# Designing a Minibinder Against a Pyridoxamine 5'-Phosphate Oxidase Family Protein

The target was a pyridoxamine 5'-phosphate oxidase family protein from Chloroflexota.

Target sequence: MIQLTDEMREALANALTDRLPVILAYVGPGGQPSISFRGTAQVYSDDQIAIWARNPEGGLGHALAVNPRIALLYRNPEKRLGWQFHGRARIVDDEAVRRTVYDNSPEPERGADPERKGKAMIVDVDRVIARGQTLMER

Starting binder sequence: SESFTFKDGGVELKVTINDDKTVSLKFTIKGKEFTMTMDEEEFLEGVPNDPNALEALVDAAKAFYNLQFDQ

In silico complex, binder last:
Amino acid sequence: MIQLTDEMREALANALTDRLPVILAYVGPGGQPSISFRGTAQVYSDDQIAIWARNPEGGLGHALAVNPRIALLYRNPEKRLGWQFHGRARIVDDEAVRRTVYDNSPEPERGADPERKGKAMIVDVDRVIARGQTLMER
Amino acid sequence: SESFTFKDGGVELKVTINDDKTVSLKFTIKGKEFTMTMDEEEFLEGVPNDPNALEALVDAAKAFYNLQFDQ
């Protein structure tokens, strides 16, 4: 069972301000492993993480349509926190979802997309790894 | 295109800036090579000026290595 914790929620919400890059790993064009930094990762529900995708029509959106499997990596060495969130991601156009994810994104990221041209990316979390071991799984 | 190499703790990373606005990150871990890509803009904004970003990239590579070469 996946049940994202308050500690995970706080850690992800503060990652940008803490200057702790969250990495999204995904399967890019042609099966090419690809990564990007994400400043808007946030717990969306008990078993979902959301990201505000500013360029949803680019390579990420097309890649997820082909292969939705992704990983998100968070580390905080000072607090000895480290998680890998494995799951399946999709780009979501629903206005209520977009509003929630955008409004819960850090101000610097909202300021980079003031016209809300992006879309929400919802990750259904399947497995969380901490310290090399499965902490929880669906 | 430019390239440079970083080595740390048994992980070698070669960075190549490609002509198509992407960056190739070639990792060598335990004698196995694999390449990940990212947008050039994201690399240039984040990695050269933030040691936490480089560590995050190395950790991502290790995670992908374990998925790719799961024994």

All structures and binding outcomes described here were computed, and none was measured.

## Variant 1: L25F

L25F enlarged a leucine on the binder's third strand that rested against target I35. The replacement was predicted to compromise affinity, and the starting design remained the incumbent. The variant could not be placed reliably on the target, perhaps because a rigid ring fitted poorly in the leucine's space.

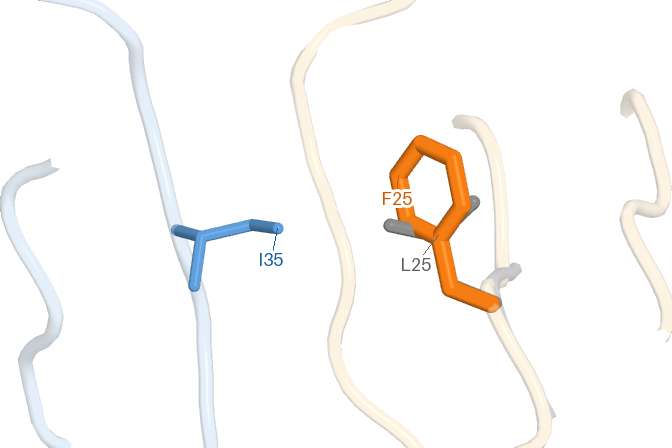
L25F beside target I35, with the old side chain in gray, the new one in orange and the target in blue. In every panel, a dashed line is a polar contact in that particular model; only those that persist from model to model count as bonds in the text.

## Variant 2: D59L

D59L put leucine in place of an aspartate on the binder's second helix that formed a salt bridge with target R75. The prediction flagged a large loss of affinity, and the variant was discarded. No dependable binding mode emerged. Leucine is similar in shape to aspartate but uncharged, which suggested that the charge pairing mattered.

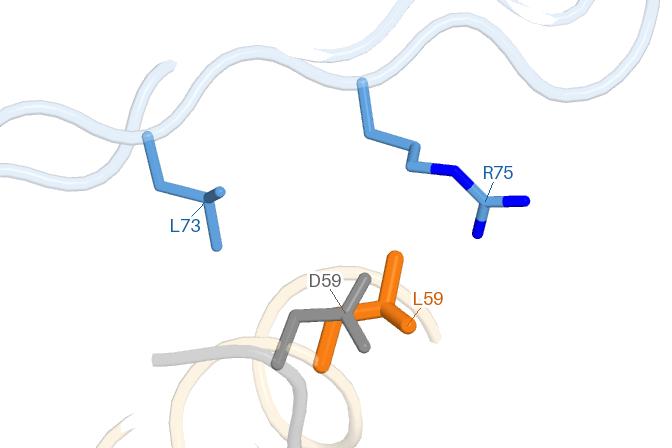
D59L with target L73 and R75.

## Variant 3: T35N

T35N altered a residue on the binder's fourth strand whose backbone hydrogen-bonded to target Q32. The computed outcome was a loss of engagement, so threonine stayed. The variant's placement was uncertain. Asparagine offers the same backbone groups, but may have supported the strand less well than the β-branched threonine.

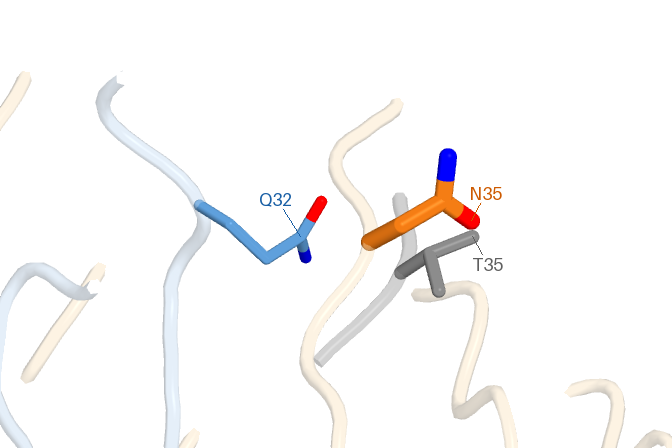
T35N with target Q32.

## Variant 4: M38E

M38E introduced a charge on the same strand, where methionine lay against target I35 and F37. Relative to the incumbent, it seemed to strongly disfavor complex formation in the model and was rejected. No well-defined complex was found, plausibly because burying a carboxylate against two nonpolar side chains is costly.

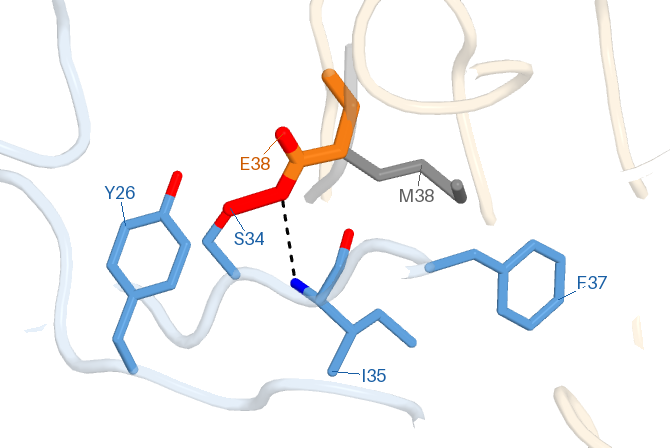
M38E with target Y26, S34, I35 and F37.

## Variant 5: E42L

E42L exchanged a glutamate on the binder's first helix, in contact with target S36, for leucine. With this replacement, the binder was predicted to bind far less tightly, and glutamate was kept. The variant had no settled orientation. The surface around target S36 may need a polar partner.

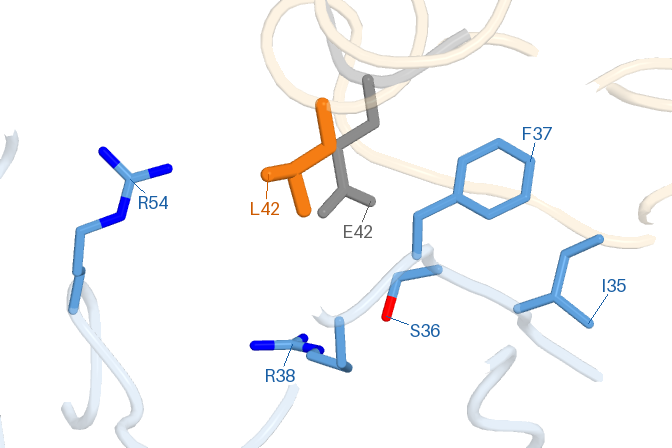
E42L with target I35, S36, F37, R38 and R54.

## Variant 6: A53E

A53E placed glutamate on the second helix, where alanine's methyl group met target F37. The variant was modelled as probably a much worse binder and was set aside. Its contacts could not be assigned with confidence, but both added length and charge could be unwelcome so close to an aromatic ring.

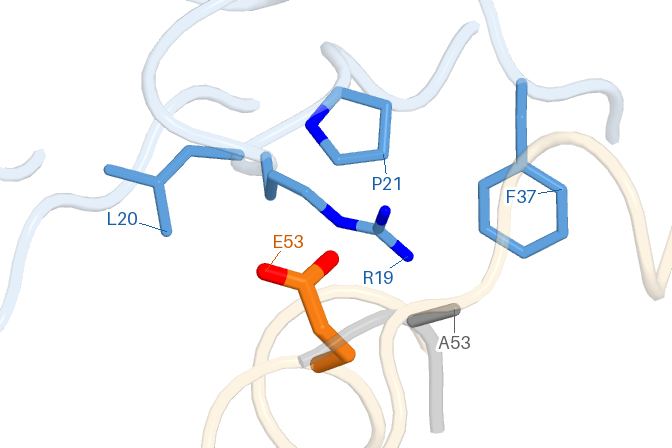
A53E with target R19, L20, P21 and F37.

## Variant 7: F64I

F64I removed a ring on the second helix that leaned on target P33. The replacement lowered predicted affinity and was not adopted. No reliable arrangement was obtained. Since isoleucine is also hydrophobic, the reach or flat face of phenylalanine probably mattered, as aromatic rings often pair well with proline.

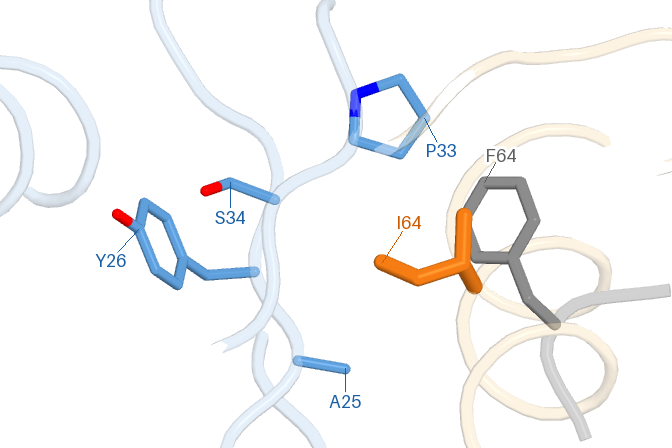
F64I with target A25, Y26, P33 and S34.

## Variant 8: L67A

L67A shortened a leucine late in the second helix that only grazed target H86. The calculation indicated little or no change in affinity, so the starting design remained the incumbent. Alanine made no persistent target contact, and the leucine had apparently contributed little in this setting.

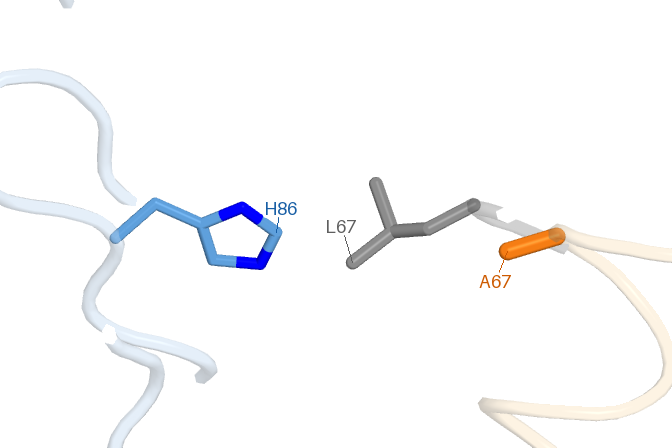
L67A with target H86.

## Variant 9: G46Q

G46Q added a side chain to the first helix, where glycine had only brushed target F37. The predicted outcome was improved engagement, and the variant became the incumbent.

Glutamine now lay against target F37. Binder E42 gained a hydrogen bond to target S36, while binder L25 lost its contact with target I35, and binder T37 lost its packing against target Q32 and its hydrogen bond to target S34. Fuller coverage of the aromatic ring, or a steadier helix without glycine, may have outweighed those losses.

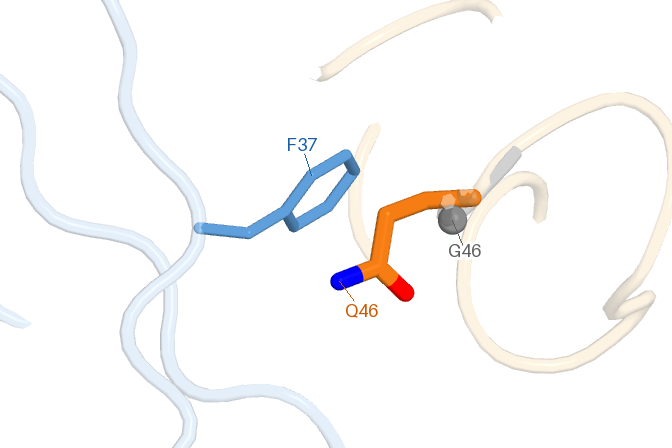
G46Q with target F37.

## Variant 10: A60S

A60S added a hydroxyl to a second-helix alanine that sat against target I23. Compared with the incumbent, now carrying G46Q, it was predicted to disfavor complex formation and was dropped. The complex was poorly defined. This nonpolar spot probably offered the hydroxyl too little room or no hydrogen-bonding partner.

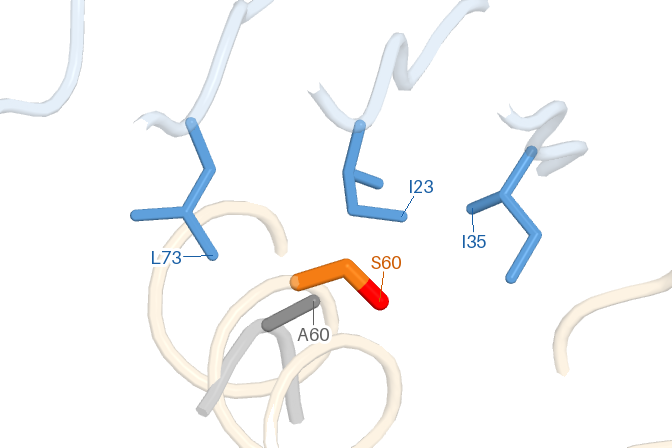
A60S with target I23, I35 and L73.

## Variant 11: E42Y

E42Y replaced a first-helix glutamate that, in the incumbent, touched target S36 and F37 and hydrogen-bonded to S36 and the F37 backbone. With tyrosine, the binder was expected to bind much less tightly, so glutamate stayed. No trustworthy placement emerged. Together with E42L, this suggested that neither nonpolar bulk nor a hydroxyl on a large ring could stand in for the carboxylate.

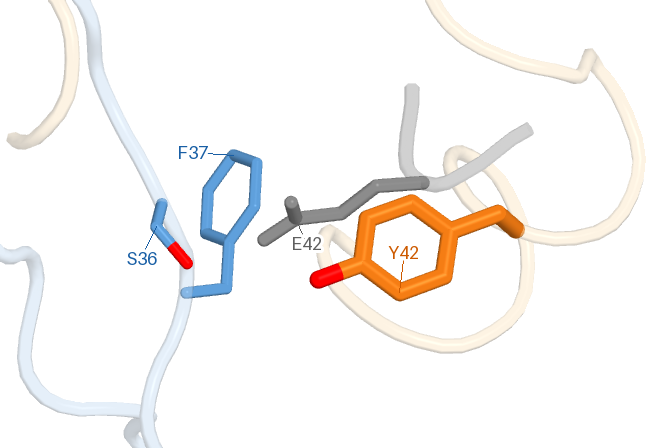
E42Y with target S36 and F37.

## Variant 12: D50S

D50S removed the charge from a binder loop residue in marginal contact with target R19. The model marked the variant as probably a worse binder, and it was not retained. Serine had no lasting target contact, so the contacts explained little. The aspartate may have attracted the arginine from a distance or helped shape its own loop.

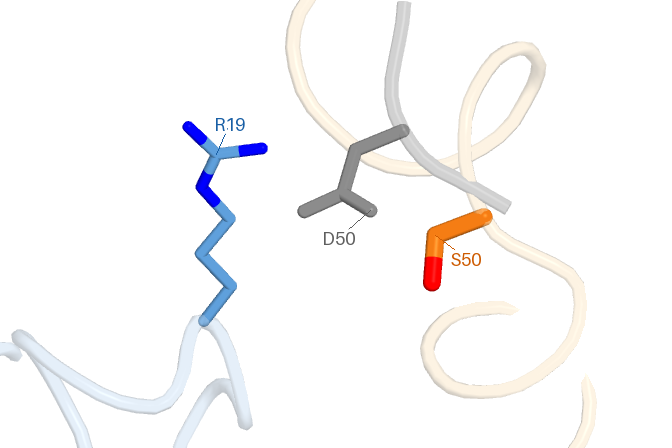
D50S with target R19.

## Variant 13: F64E

F64E substituted an acid for the second-helix phenylalanine that contacted target P33. The replacement severely compromised computed affinity and was rejected. The variant found no convincing position on the target. Its loss was larger than that of F64I, though in a different background, consistent with a site that needs nonpolar character and prefers a ring.

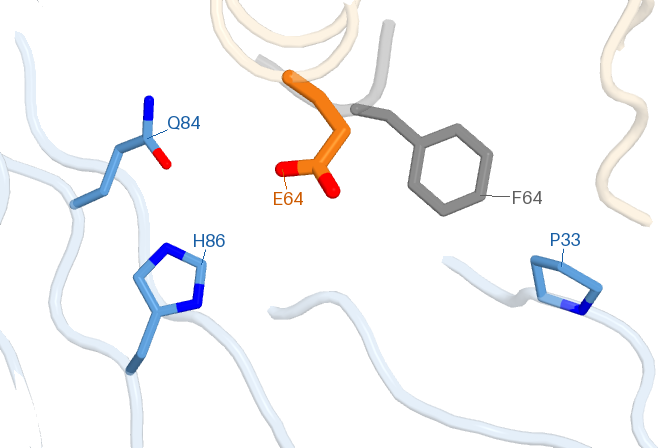
F64E, overlaid on the earlier design's pose, with target P33, Q84 and H86.

## Variant 14: L67A

L67A was made again, this time in the G46Q background, where the leucine rested against target H86. The prediction pointed to an affinity gain, and G46Q/L67A became the incumbent.

Alanine held no steady contact of its own. Binder L25 and N52 gained packing against target I35 and P21, respectively, while binder E42 lost its hydrogen bond to target S36. Trimming the leucine may have let the binder settle more favorably. The contrast with variant 8 suggested that a replacement's effect can depend on the rest of the sequence.

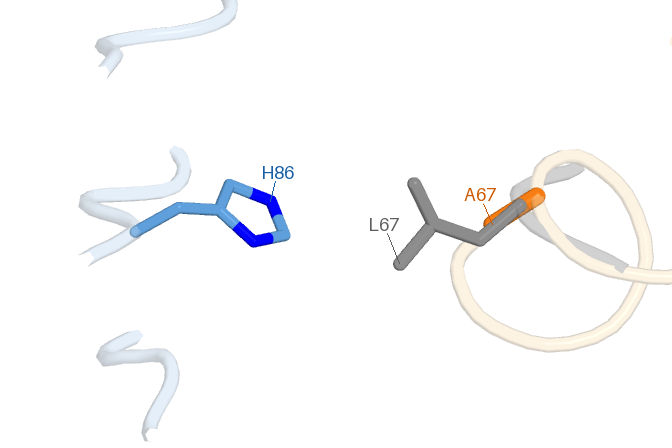
L67A beside target H86.

## Variant 15: T37L

T37L changed a fourth-strand threonine whose backbone hydrogen-bonded to the backbones of target P33 and I35. In this incumbent's model, it also touched target Q32 and hydrogen-bonded to target S34. The computed outcome was a large improvement in engagement, and the replacement was carried forward.

Leucine kept the backbone pairing and the Q32 contact but gave up the bond to S34, and the binder shifted on the target. Binder M36 and A63 gained contacts with target S34 and Q84, respectively, and binder E42 recovered its hydrogen bond to target S36. Binder L25 left target I35, E42 stopped packing against target F37, and binder N52 lost its hydrogen bond to the target R19 backbone. The threonine hydroxyl appeared dispensable, and the benefit may have come from the new seating as a whole.

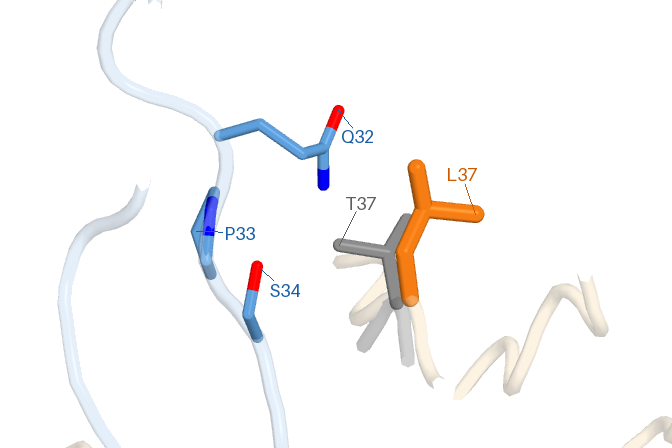
T37L with target Q32, P33 and S34.

## Variant 16: E40K/A56D/A60G

E40K/A56D/A60G changed both binder helices. E40, on the first, had no consistent target contact. On the second, A56 lightly touched target I23, L73 and R75, and A60 sat against target I23. Relative to the incumbent, the combination was predicted to favor complex formation, and all three replacements were kept.

D56 formed a salt bridge with target R75, G60 skimmed target I23, A25, I35 and L73, and K40 had no regular partner on the target. Binder E42 lost its hydrogen bond to target S36. The new charge pair was a plausible contributor, and glycine may have allowed a close approach that serine had hindered, but no replacement was tested alone and none could be given the credit.

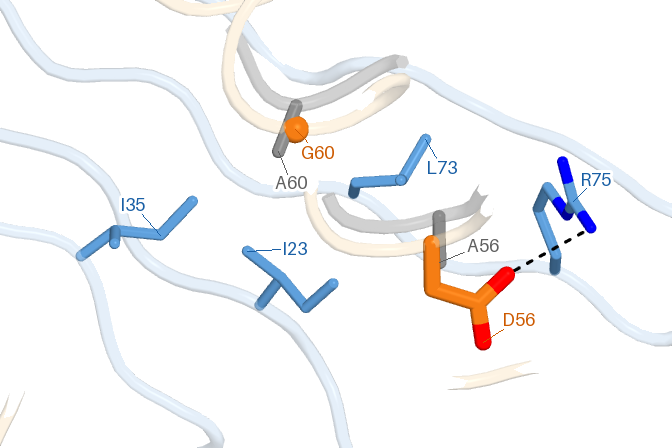
A56D and A60G with target I23, I35, L73 and R75.

## Variant 17: Q68V

Q68V replaced a glutamine near the end of the second helix that hydrogen-bonded to target N67 and to the backbone of target R69. With valine, the modelled binder appeared to bind far less tightly, and the incumbent stood. Valine made only glancing contact with R69. Its short, nonpolar side chain could form neither hydrogen bond, which probably accounted for the loss.

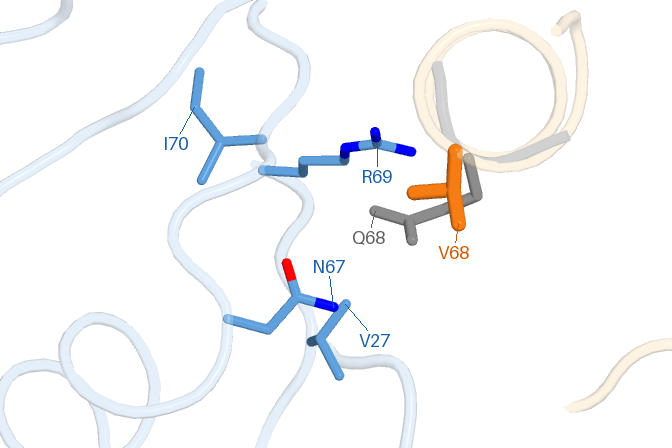
Q68V with target V27, N67, R69 and I70.

## Variant 18: K7S

K7S shortened a lysine on the binder's first strand that had no sustained target contact. It was computed to be probably neutral for binding and was not carried forward. Serine likewise did not engage the target, consistent with a position outside the interface.

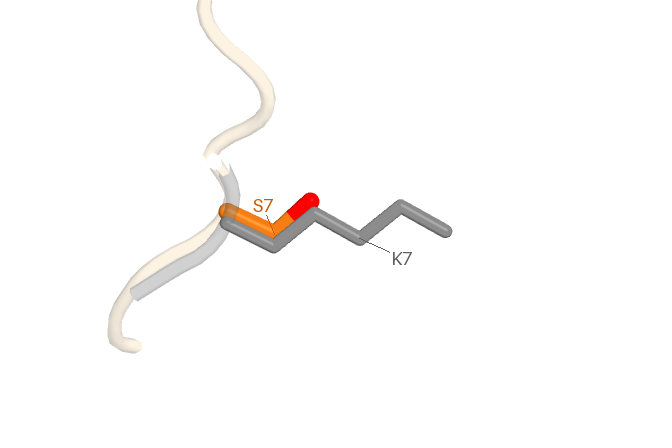
K7S, with no target residue near enough to be drawn.

## The final design and what the predictions favored

The best design was variant 16, which carried T37L/E40K/G46Q/A56D/A60G/L67A. It was predicted to bind far better than the starting design, and its interface was modelled with confidence.

Final binder sequence: SESFTFKDGGVELKVTINDDKTVSLKFTIKGKEFTMLMDKEEFLEQVPNDPNALEDLVDGAKAFYNAQFDQ

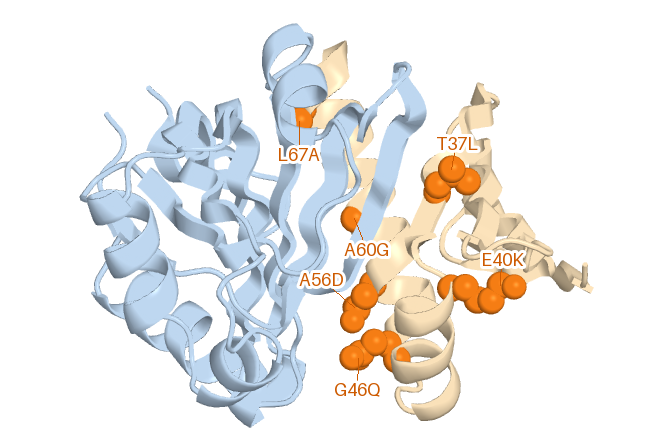
The final complex, with the target in pale blue, the binder in pale orange and the side chains that differ from the start as orange spheres.

The predictions favored a binder that paired its fourth strand with the target's Q32 to I35 segment through the backbones of binder positions 35 and 37. Threonine was preferred to asparagine at 35, and leucine was strongly preferred to threonine at 37. Alongside this pairing, the nonpolar binder residues M36, M38 and L57 covered the patch around target I35 and F37, with binder Q46 adding further contact with F37. Binder position 64 did best with an aromatic ring, which in the final design met target A25, Y26, V27 and P33.

Around that core, the predictions favored matched polar groups. The binder acids E55, D56 and D59 formed salt bridges with target R75, and binder Q68 supplied a long, hydrogen-bonding side chain for target N67 and the R69 backbone. The acids at binder positions 42 and 50 were also worth keeping, although neither was among the final design's main contacts. Small side chains suited binder positions 60 and 67, and in the final model A67 did rest against target H86.

The predictions argued most strongly against glutamate at binder positions 38, 53 and 64, and against trading E42, D59 or Q68 for largely nonpolar residues. They also disfavored a bulky ring at 25 and a hydroxyl at 60.